The target is an N-acetyltransferase domain-containing protein from Thermoprotei, and the binder is a helical minibinder of 69 residues.

Target sequence: MESLEEDSSSLLKVRVRIATPTDKLAVVRILRKSFTGSYRYWSIRDMDETLVLVAELGNRVVGVAEVYTSFVEGYGKVGVVYFLAVDREYRGMGIGRTLVLEAEKLFKRERCLYSAASTVASNTASQRLFRSLGYSLFTRENRVYWDLVDALSAYEDDVVMAKKL

Starting binder: EVYDQLEALKRLWERAEEKGDKNLAEDFRDLYETRRDMVLNAENPDGYDEFLLMREFAQEVIDLYGKNQ

Here is the predicted structure of the unmutated complex.
Amino acid sequence: MESLEEDSSSLLKVRVRIATPTDKLAVVRILRKSFTGSYRYWSIRDMDETLVLVAELGNRVVGVAEVYTSFVEGYGKVGVVYFLAVDREYRGMGIGRTLVLEAEKLFKRERCLYSAASTVASNTASQRLFRSLGYSLFTRENRVYWDLVDALSAYEDDVVMAKKL
Amino acid sequence: EVYDQLEALKRLWERAEEKGDKNLAEDFRDLYETRRDMVLNAENPDGYDEFLLMREFAQEVIDLYGKNQ
Repeated sequence: MESLEEDSSSLLKVRVRIATPTDKLAVVRILRKSFTGSYRYWSIRDMDETLVLVAELGNRVVGVAEVYTSFVEGYGKVGVVYFLAVDREYRGMGIGRTLVLEAEKLFKRERCLYSAASTVASNTASQRLFRSLGYSLFTRENRVYWDLVDALSAYEDDVVMAKKL
Repeated sequence: EVYDQLEALKRLWERAEEKGDKNLAEDFRDLYETRRDMVLNAENPDGYDEFLLMREFAQEVIDLYGKNQ
């Protein structure tokens, strides 16, 4: 089952799909408002180097996930949720959760054994989201952080979040 | 040029408003204001990298949507 749905009479549903070129305008708006500093720069620059998923509500793009896969010795193929952002006017509606669940479906179809992401220690919302989806959290004193940090491009981040699929 | 880019973004914003496409108009306005503010407040190193990135992106938007005029 893909995204969360209201009752059968719902007027609007969150849908997740692969981005097209015309989505870039909305995607960049969301990324710029969600990130600062190097995260903002790389999230925009690497849109063309990753697979971009968008969440739509009606005909409005309200969320973004940039994903890729990487092979990691000892872990096999790992699906990476590289950046995740939800339009702040649409937070609290489960959009971030829906994007991660759809990314996991894609990772399973791609034969990934793990799904992983990373964030900073102060981003407690991201940590709570991923923990609620069954991810385990690892900091730099844990070997799993170091096993995955390079594949996740996560050296600036304090927390690696990983889940066996 | 930067000013030509700003004028083109403003025209795209205005056309989206005239067509009643509120979502697109909001997106063009946001990009216009972002580029305008970057030009007014341009700073050295970190701001410079993002300045160039957003200049290239804004041109991509202008090229993409200019065909629909």

The site is mostly helical. The target's L25, V28, Y41 and I44 offer nonpolar surface among the positive charges of K24, R29, R32, K33, R40, R45 and R60, and the binder meets them with its second and third helices. All structures and outcomes here are computed, and none has been tested by experiment. Each mutant is made from the running best and compared with it, and every change refers to the binder.

## Mutant 1

L24F+M38E+Y65E gives a large predicted loss. The binder's Y65 hydrogen-bonds to the backbone of target T22, while its L24 and M38 only graze the target. The mutant has no reliable placement, so losing the tyrosine is just one possible cause. The starting design stays.

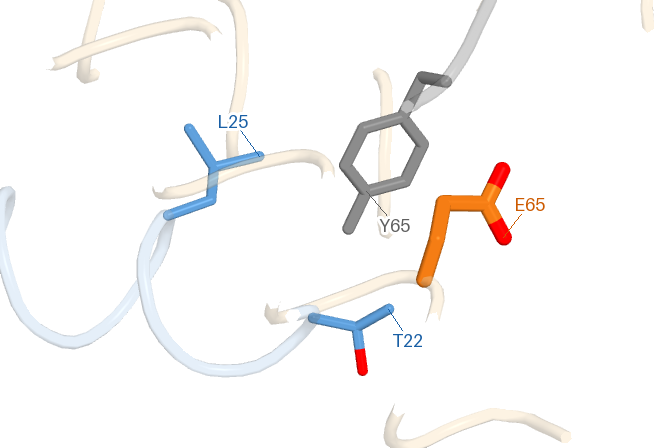
Y65E laid onto the earlier pose near target T22 and L25, with the old side chain gray, the new one orange and the target's residues blue. The close-ups each come from a single predicted structure, whose polar contacts are dashed; a bond that most other predictions lack is treated as absent in the text.

## Mutant 2

D30S+L53D+L64T is expected to reduce affinity. Originally, binder D30 pairs with target K33, L53 rests against target Y41, I44 and R45, and L64 touches target T22. The new pose is uncertain, but aspartate seems a poor substitute for a well-packed leucine. The changes are dropped.

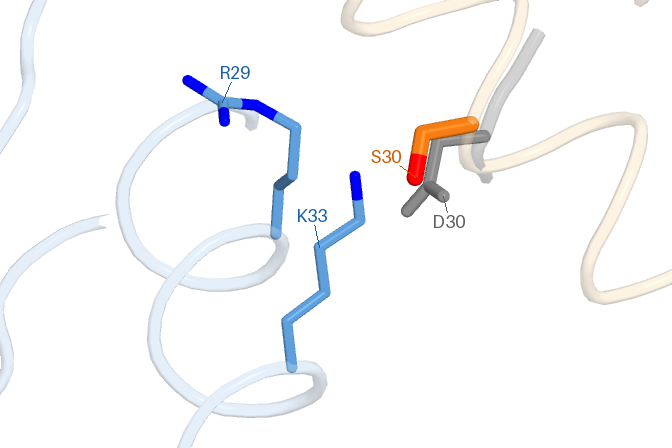
D30S beside target R29 and K33.

## Mutant 3

F57V+L64I brings a predicted gain and becomes the running best. In the third helix, F57 spans target K24, L25 and V28, whereas valine reaches only V28. Isoleucine at 64 keeps the contact with target T22 and adds P21. The smaller residue at 57 may let the helix settle differently, though neither change is tested alone.

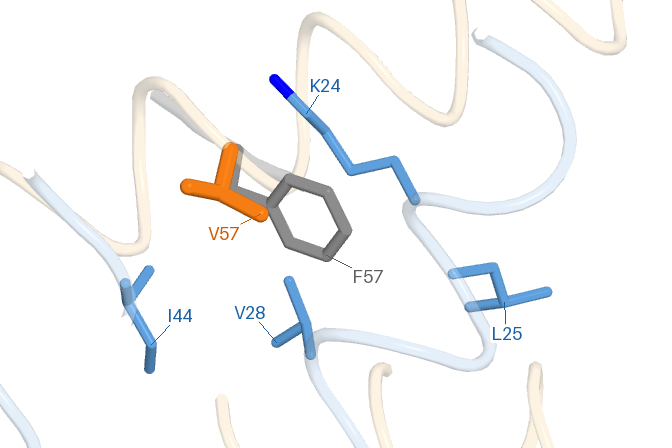
F57V with target K24, L25, V28 and I44.

## Mutant 4

For E26S+F28K+E50G, the predicted loss is large. The binder gives up the salt bridges from E26 to target R60 and from E50 to target R32 and R40, and lysine replaces a ring lying against target L25. No dependable pose emerges, plausibly because the mutant sheds negative charge opposite a positive surface. It is set aside.

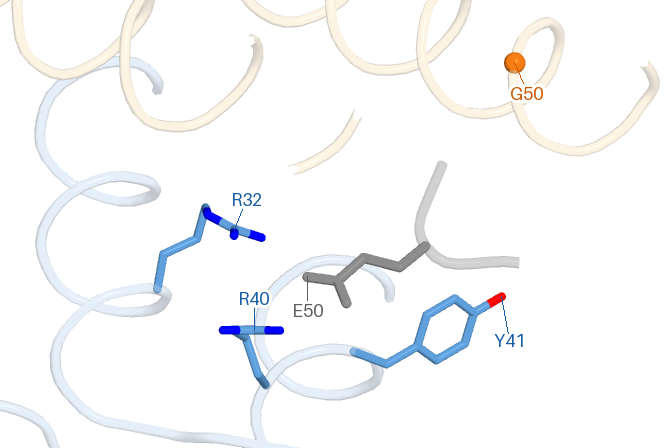
E50G laid onto the earlier pose near target R32, R40 and Y41.

## Mutant 5

D27Y+M38S+M54D is expected to reduce affinity sharply and is discarded. Binder D27 forms a salt bridge with target R29, M54 lies against target V28 and R32, and M38 is peripheral. The mutant cannot be placed with confidence. Lost charge pairing at 27 or a carboxylate beside the target's V28 could each contribute.

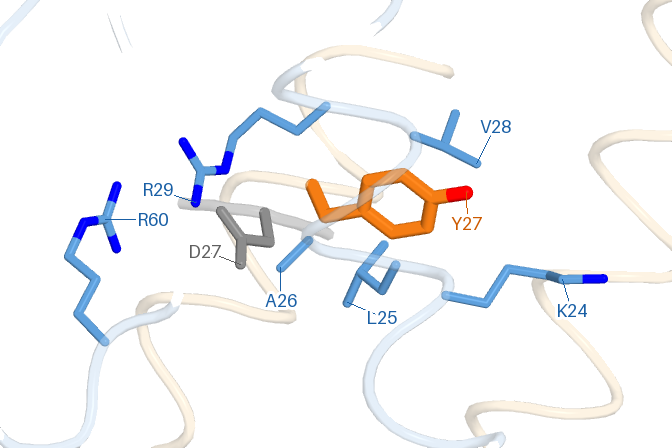
D27Y laid onto the earlier pose near target L25, A26, R29 and R60.

## Mutant 6

A large predicted loss follows N23M+L53F+M54F, leaving the running best unchanged. Methionine cannot reproduce the hydrogen bond from binder N23 to target R60. Adjacent rings at 53 and 54 might also crowd the surface around target V28 and I44, but there is no trustworthy pose to confirm it.

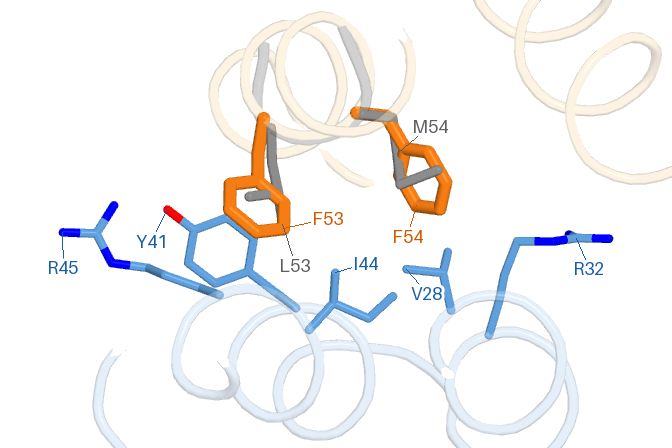
L53F+M54F with target V28, R32, Y41, I44 and R45.

## Mutant 7

D30E+E60K+I64L also produces a large predicted loss and is not kept. Binder E30 retains the salt bridge to target K33, and L64 still touches target P21 and T22. The clearest difference is at 60: glutamate pairs with target K24, whereas lysine puts a like charge beside it and pairs with target D48. That trade may be unfavorable.

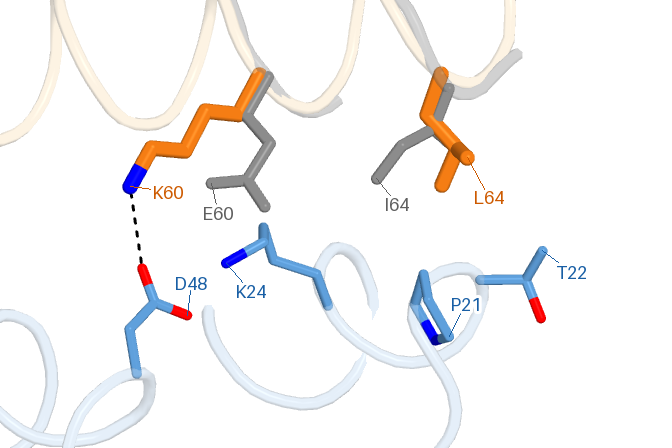
E60K+I64L with target P21, T22, K24 and D48.

## Mutant 8

E50R+L53R+N68Q is expected to reduce affinity greatly and goes no further. Binder E50 pairs with target R32 and R40, and L53 lies against target R45, so arginines at both positions probably meet repulsion. N68 merely brushes target T22. The mutant's placement is unresolved.

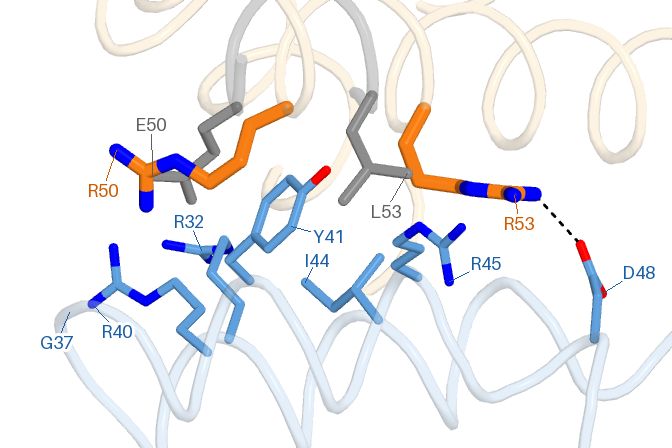
E50R+L53R with target R32, R40, Y41, I44 and R45.

## Mutant 9

N23Y+F51L+Y65F is expected to enhance affinity, making it the running best. Binder Y23 lies against target R60 without asparagine's hydrogen bond. F65 likewise gives up the hydrogen bond to the target's T22 backbone, and packs against T22 and L25. Position 51 has no consistent target contact. Aromatic packing seems able to stand in for these hydrogen bonds.

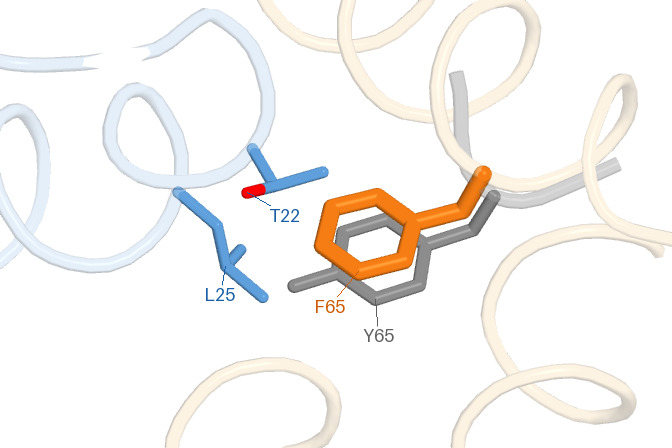
Y65F beside target T22 and L25.

## Mutant 10

With D49P+E60D there is a predicted gain, and both changes carry forward. Binder D49 hardly reaches target Y41, while proline packs against it. Proline is often tolerated near the start of a helix, as it is placed here. The shorter D60 keeps the salt bridge to target K24 and adds packing against it, although it remains near the target's acidic D48.

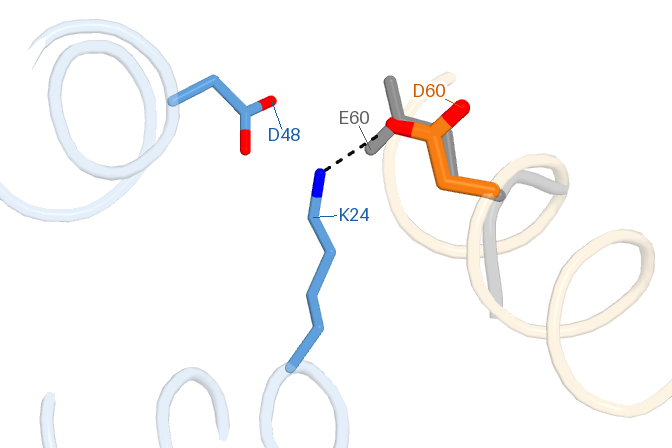
E60D with target K24 and D48.

## Mutant 11

L24P+E50L+V61P leads to a large predicted loss and is discarded. Leucine cannot maintain binder E50's salt bridges to target R32 and R40. The prolines fall within helices, where they may disrupt backbone hydrogen bonding, and one replaces V61, which touches target L25. No convincing pose remains to distinguish these explanations.

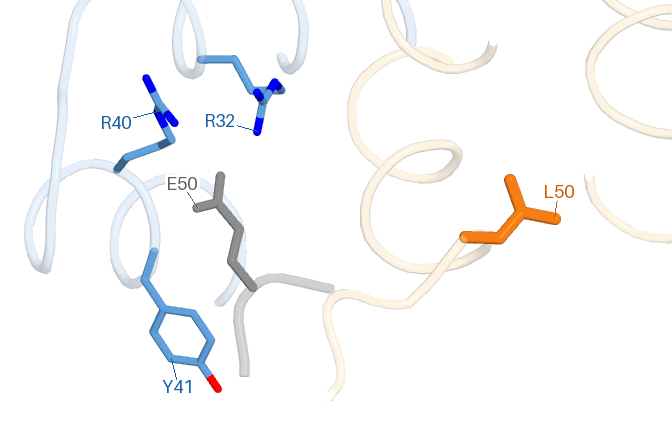
E50L laid onto the earlier pose near target R32, R40 and Y41.

## Mutant 12

Y23E+L53E+M54F is expected to reduce affinity substantially, so the running best stands. Binder Y23 packs against target R60, L53 against target Y41, I44 and R45, and M54 against target V28 and R32. The new pose is uncertain. Acidic, basic and aromatic replacements of L53 have all accompanied predicted losses, suggesting that leucine's shape matters as well as its nonpolar character.

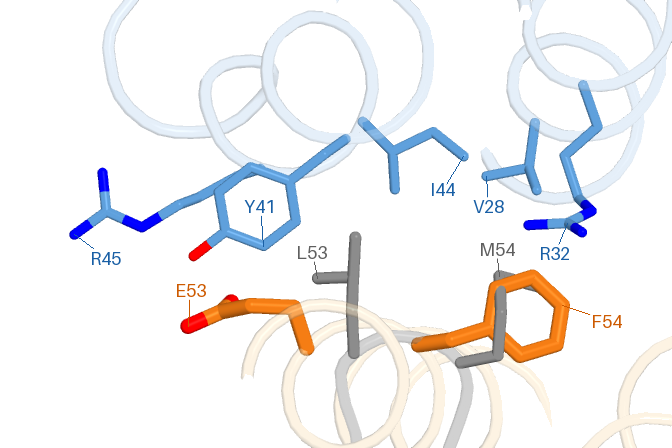
L53E+M54F with target V28, R32, Y41, I44 and R45.

## Mutant 13

V2D+D4E+E56K yields a predicted gain and takes over as the running best. Positions 2 and 4, in the first helix, make no lasting target contact, and neither does E56. Lysine at 56 forms a salt bridge with target D48, despite sitting near target K24, and binder M54 now reaches target I44. Unlike E60K, this change engages the target's D48 while preserving an acid for its K24, which may explain the difference.

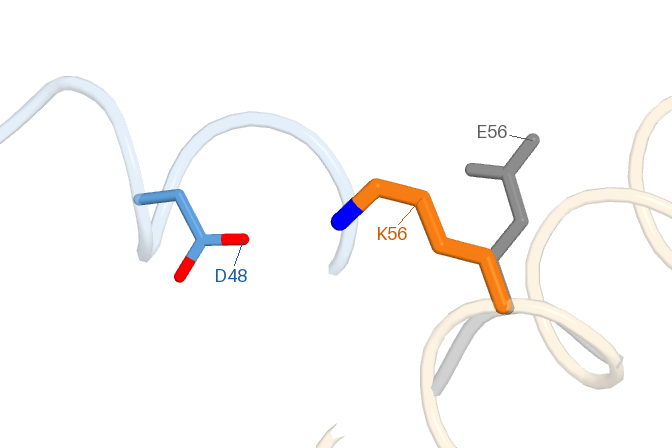
E56K beside target D48.

## Mutant 14

Y3E+L52V leaves predicted affinity essentially unchanged and is not adopted. Neither position holds a contact with the target before or after, which fits the neutral result.

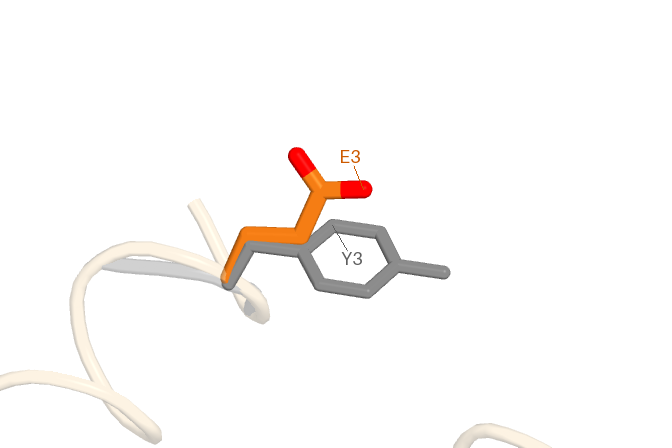
Y3E, with no target residue close enough to be drawn.

## Mutant 15

The predicted loss from D27T+M54L is large, and the mutant is dropped. Binder T27 still touches target L25 and R29 but lacks aspartate's salt bridges to R29 and R60. L54 keeps target R32 while losing V28 and I44. New contacts, including a salt bridge from binder E26 to target R29, apparently do not compensate.

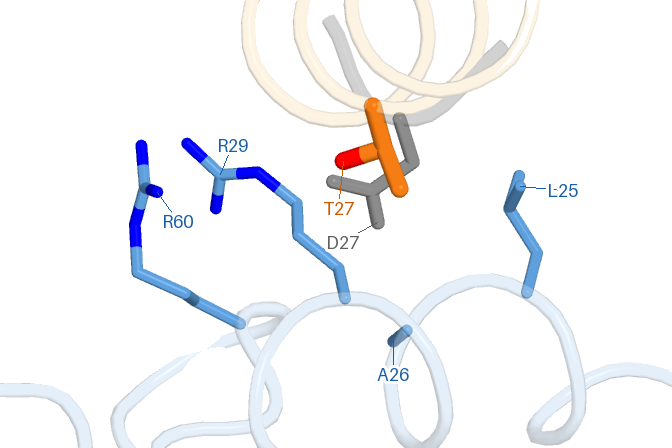
D27T with target L25, A26, R29 and R60.

## Mutant 16

T34V+Y48D+G66E is expected to enhance affinity and becomes the running best. Binder V34 packs against target R32 as threonine does, perhaps better suiting the arginine's nonpolar stem, and V61 gains contact with target K24. The binder's new D48, in a loop, and E66 have no persistent target contacts. Their negative charge might help at a distance, but the contacts do not settle the cause.

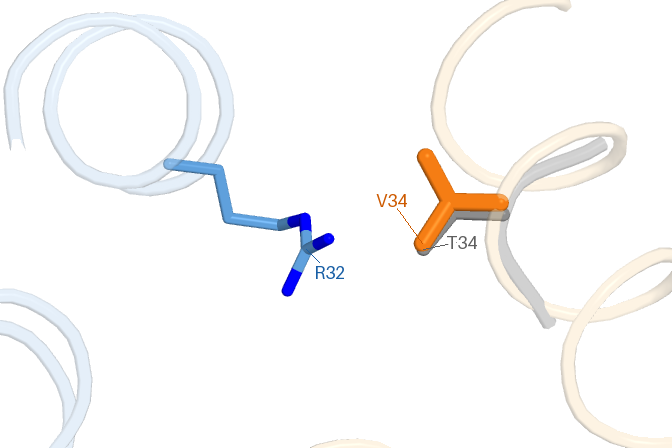
T34V beside target R32.

## Mutant 17

D27L+M54F+F65Q makes little difference to predicted affinity and is not carried forward. Binder L27 loses the salt bridge to target R29 but adds packing against A26, while binder E26 pairs with R29 instead. F54 keeps target R32 and I44 but loses V28, Q65 only skims target T22 and L25, and binder E50 loses its bridge to target R32. Gains and losses may cancel. Evidently D27 is replaceable in this setting, and M54F need not explain the earlier predicted losses.

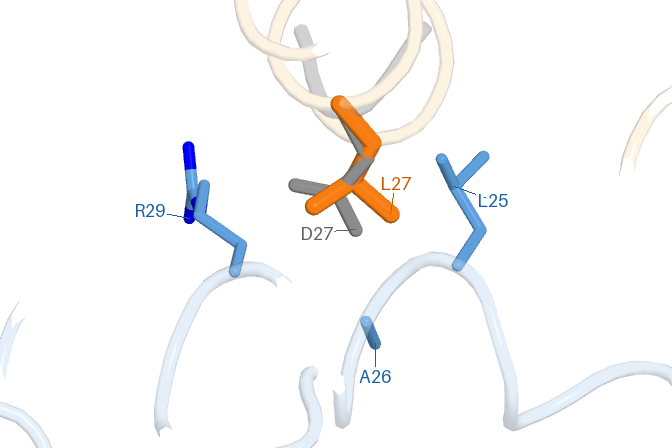
D27L with target L25, A26 and R29.

## Mutant 18

L31W+V61A+F65Y gives a large predicted loss and is not kept. Binder W31 retains leucine's contact with target L25, hydrogen-bonds to its backbone and reaches V28. However, A61 loses target K24, Y65 loses target L25, and the salt bridges from binder D30 to target K33 and binder E50 to target R32 disappear. The bulky tryptophan may shift the binder at the expense of other contacts.

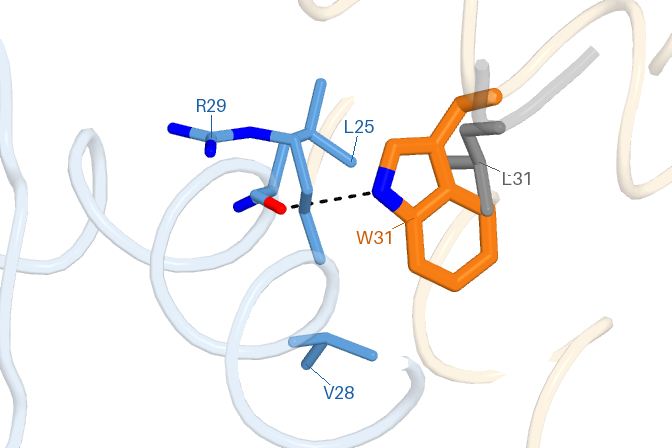
L31W with target L25, V28 and R29.

## What this target wants

Mutant 16 is the overall best, with a confidently modelled interface and a large predicted gain over the start.

Final binder: EDYEQLEALKRLWERAEEKGDKYLAEDFRDLYEVRRDMVLNAENPDGDPELLLMRKVAQDVIDIFEKNQ

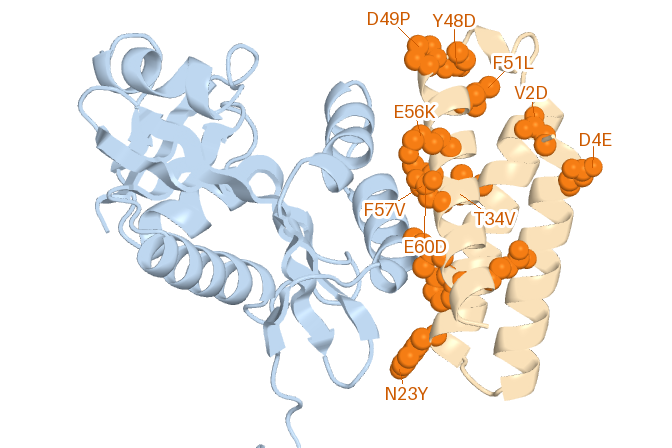
The final complex, with the target pale blue, the binder pale orange and side chains that differ from the start as orange spheres.

The predictions favor a nonpolar center bordered by matched charges, although changes always come in groups and individual roles are inferred. Binder F28, L31, V61 and F65 cover target L25, while L53, M54 and a compact V57 cover the surface around target V28, Y41 and I44. At the edges, the favored design sets binder Y23 against target R60, V34 against R32, P49 against Y41, and I64 against P21 and T22.

Acids suit the positions facing the target's positive residues: binder E26 for target R60, D27 for R29, D30 for K33, E50 for R32 and R40, and D60 for K24. Lysine suits binder position 56, where it reaches target D48. Positions 27, 54 and 65 show some latitude in combination.

The predictions argue against removing the acid at 50, reversing the charge at 60, putting a charge or ring at 53, and placing prolines within helices. Extra bulk that adds local contacts while established salt bridges are lost also appears unfavorable.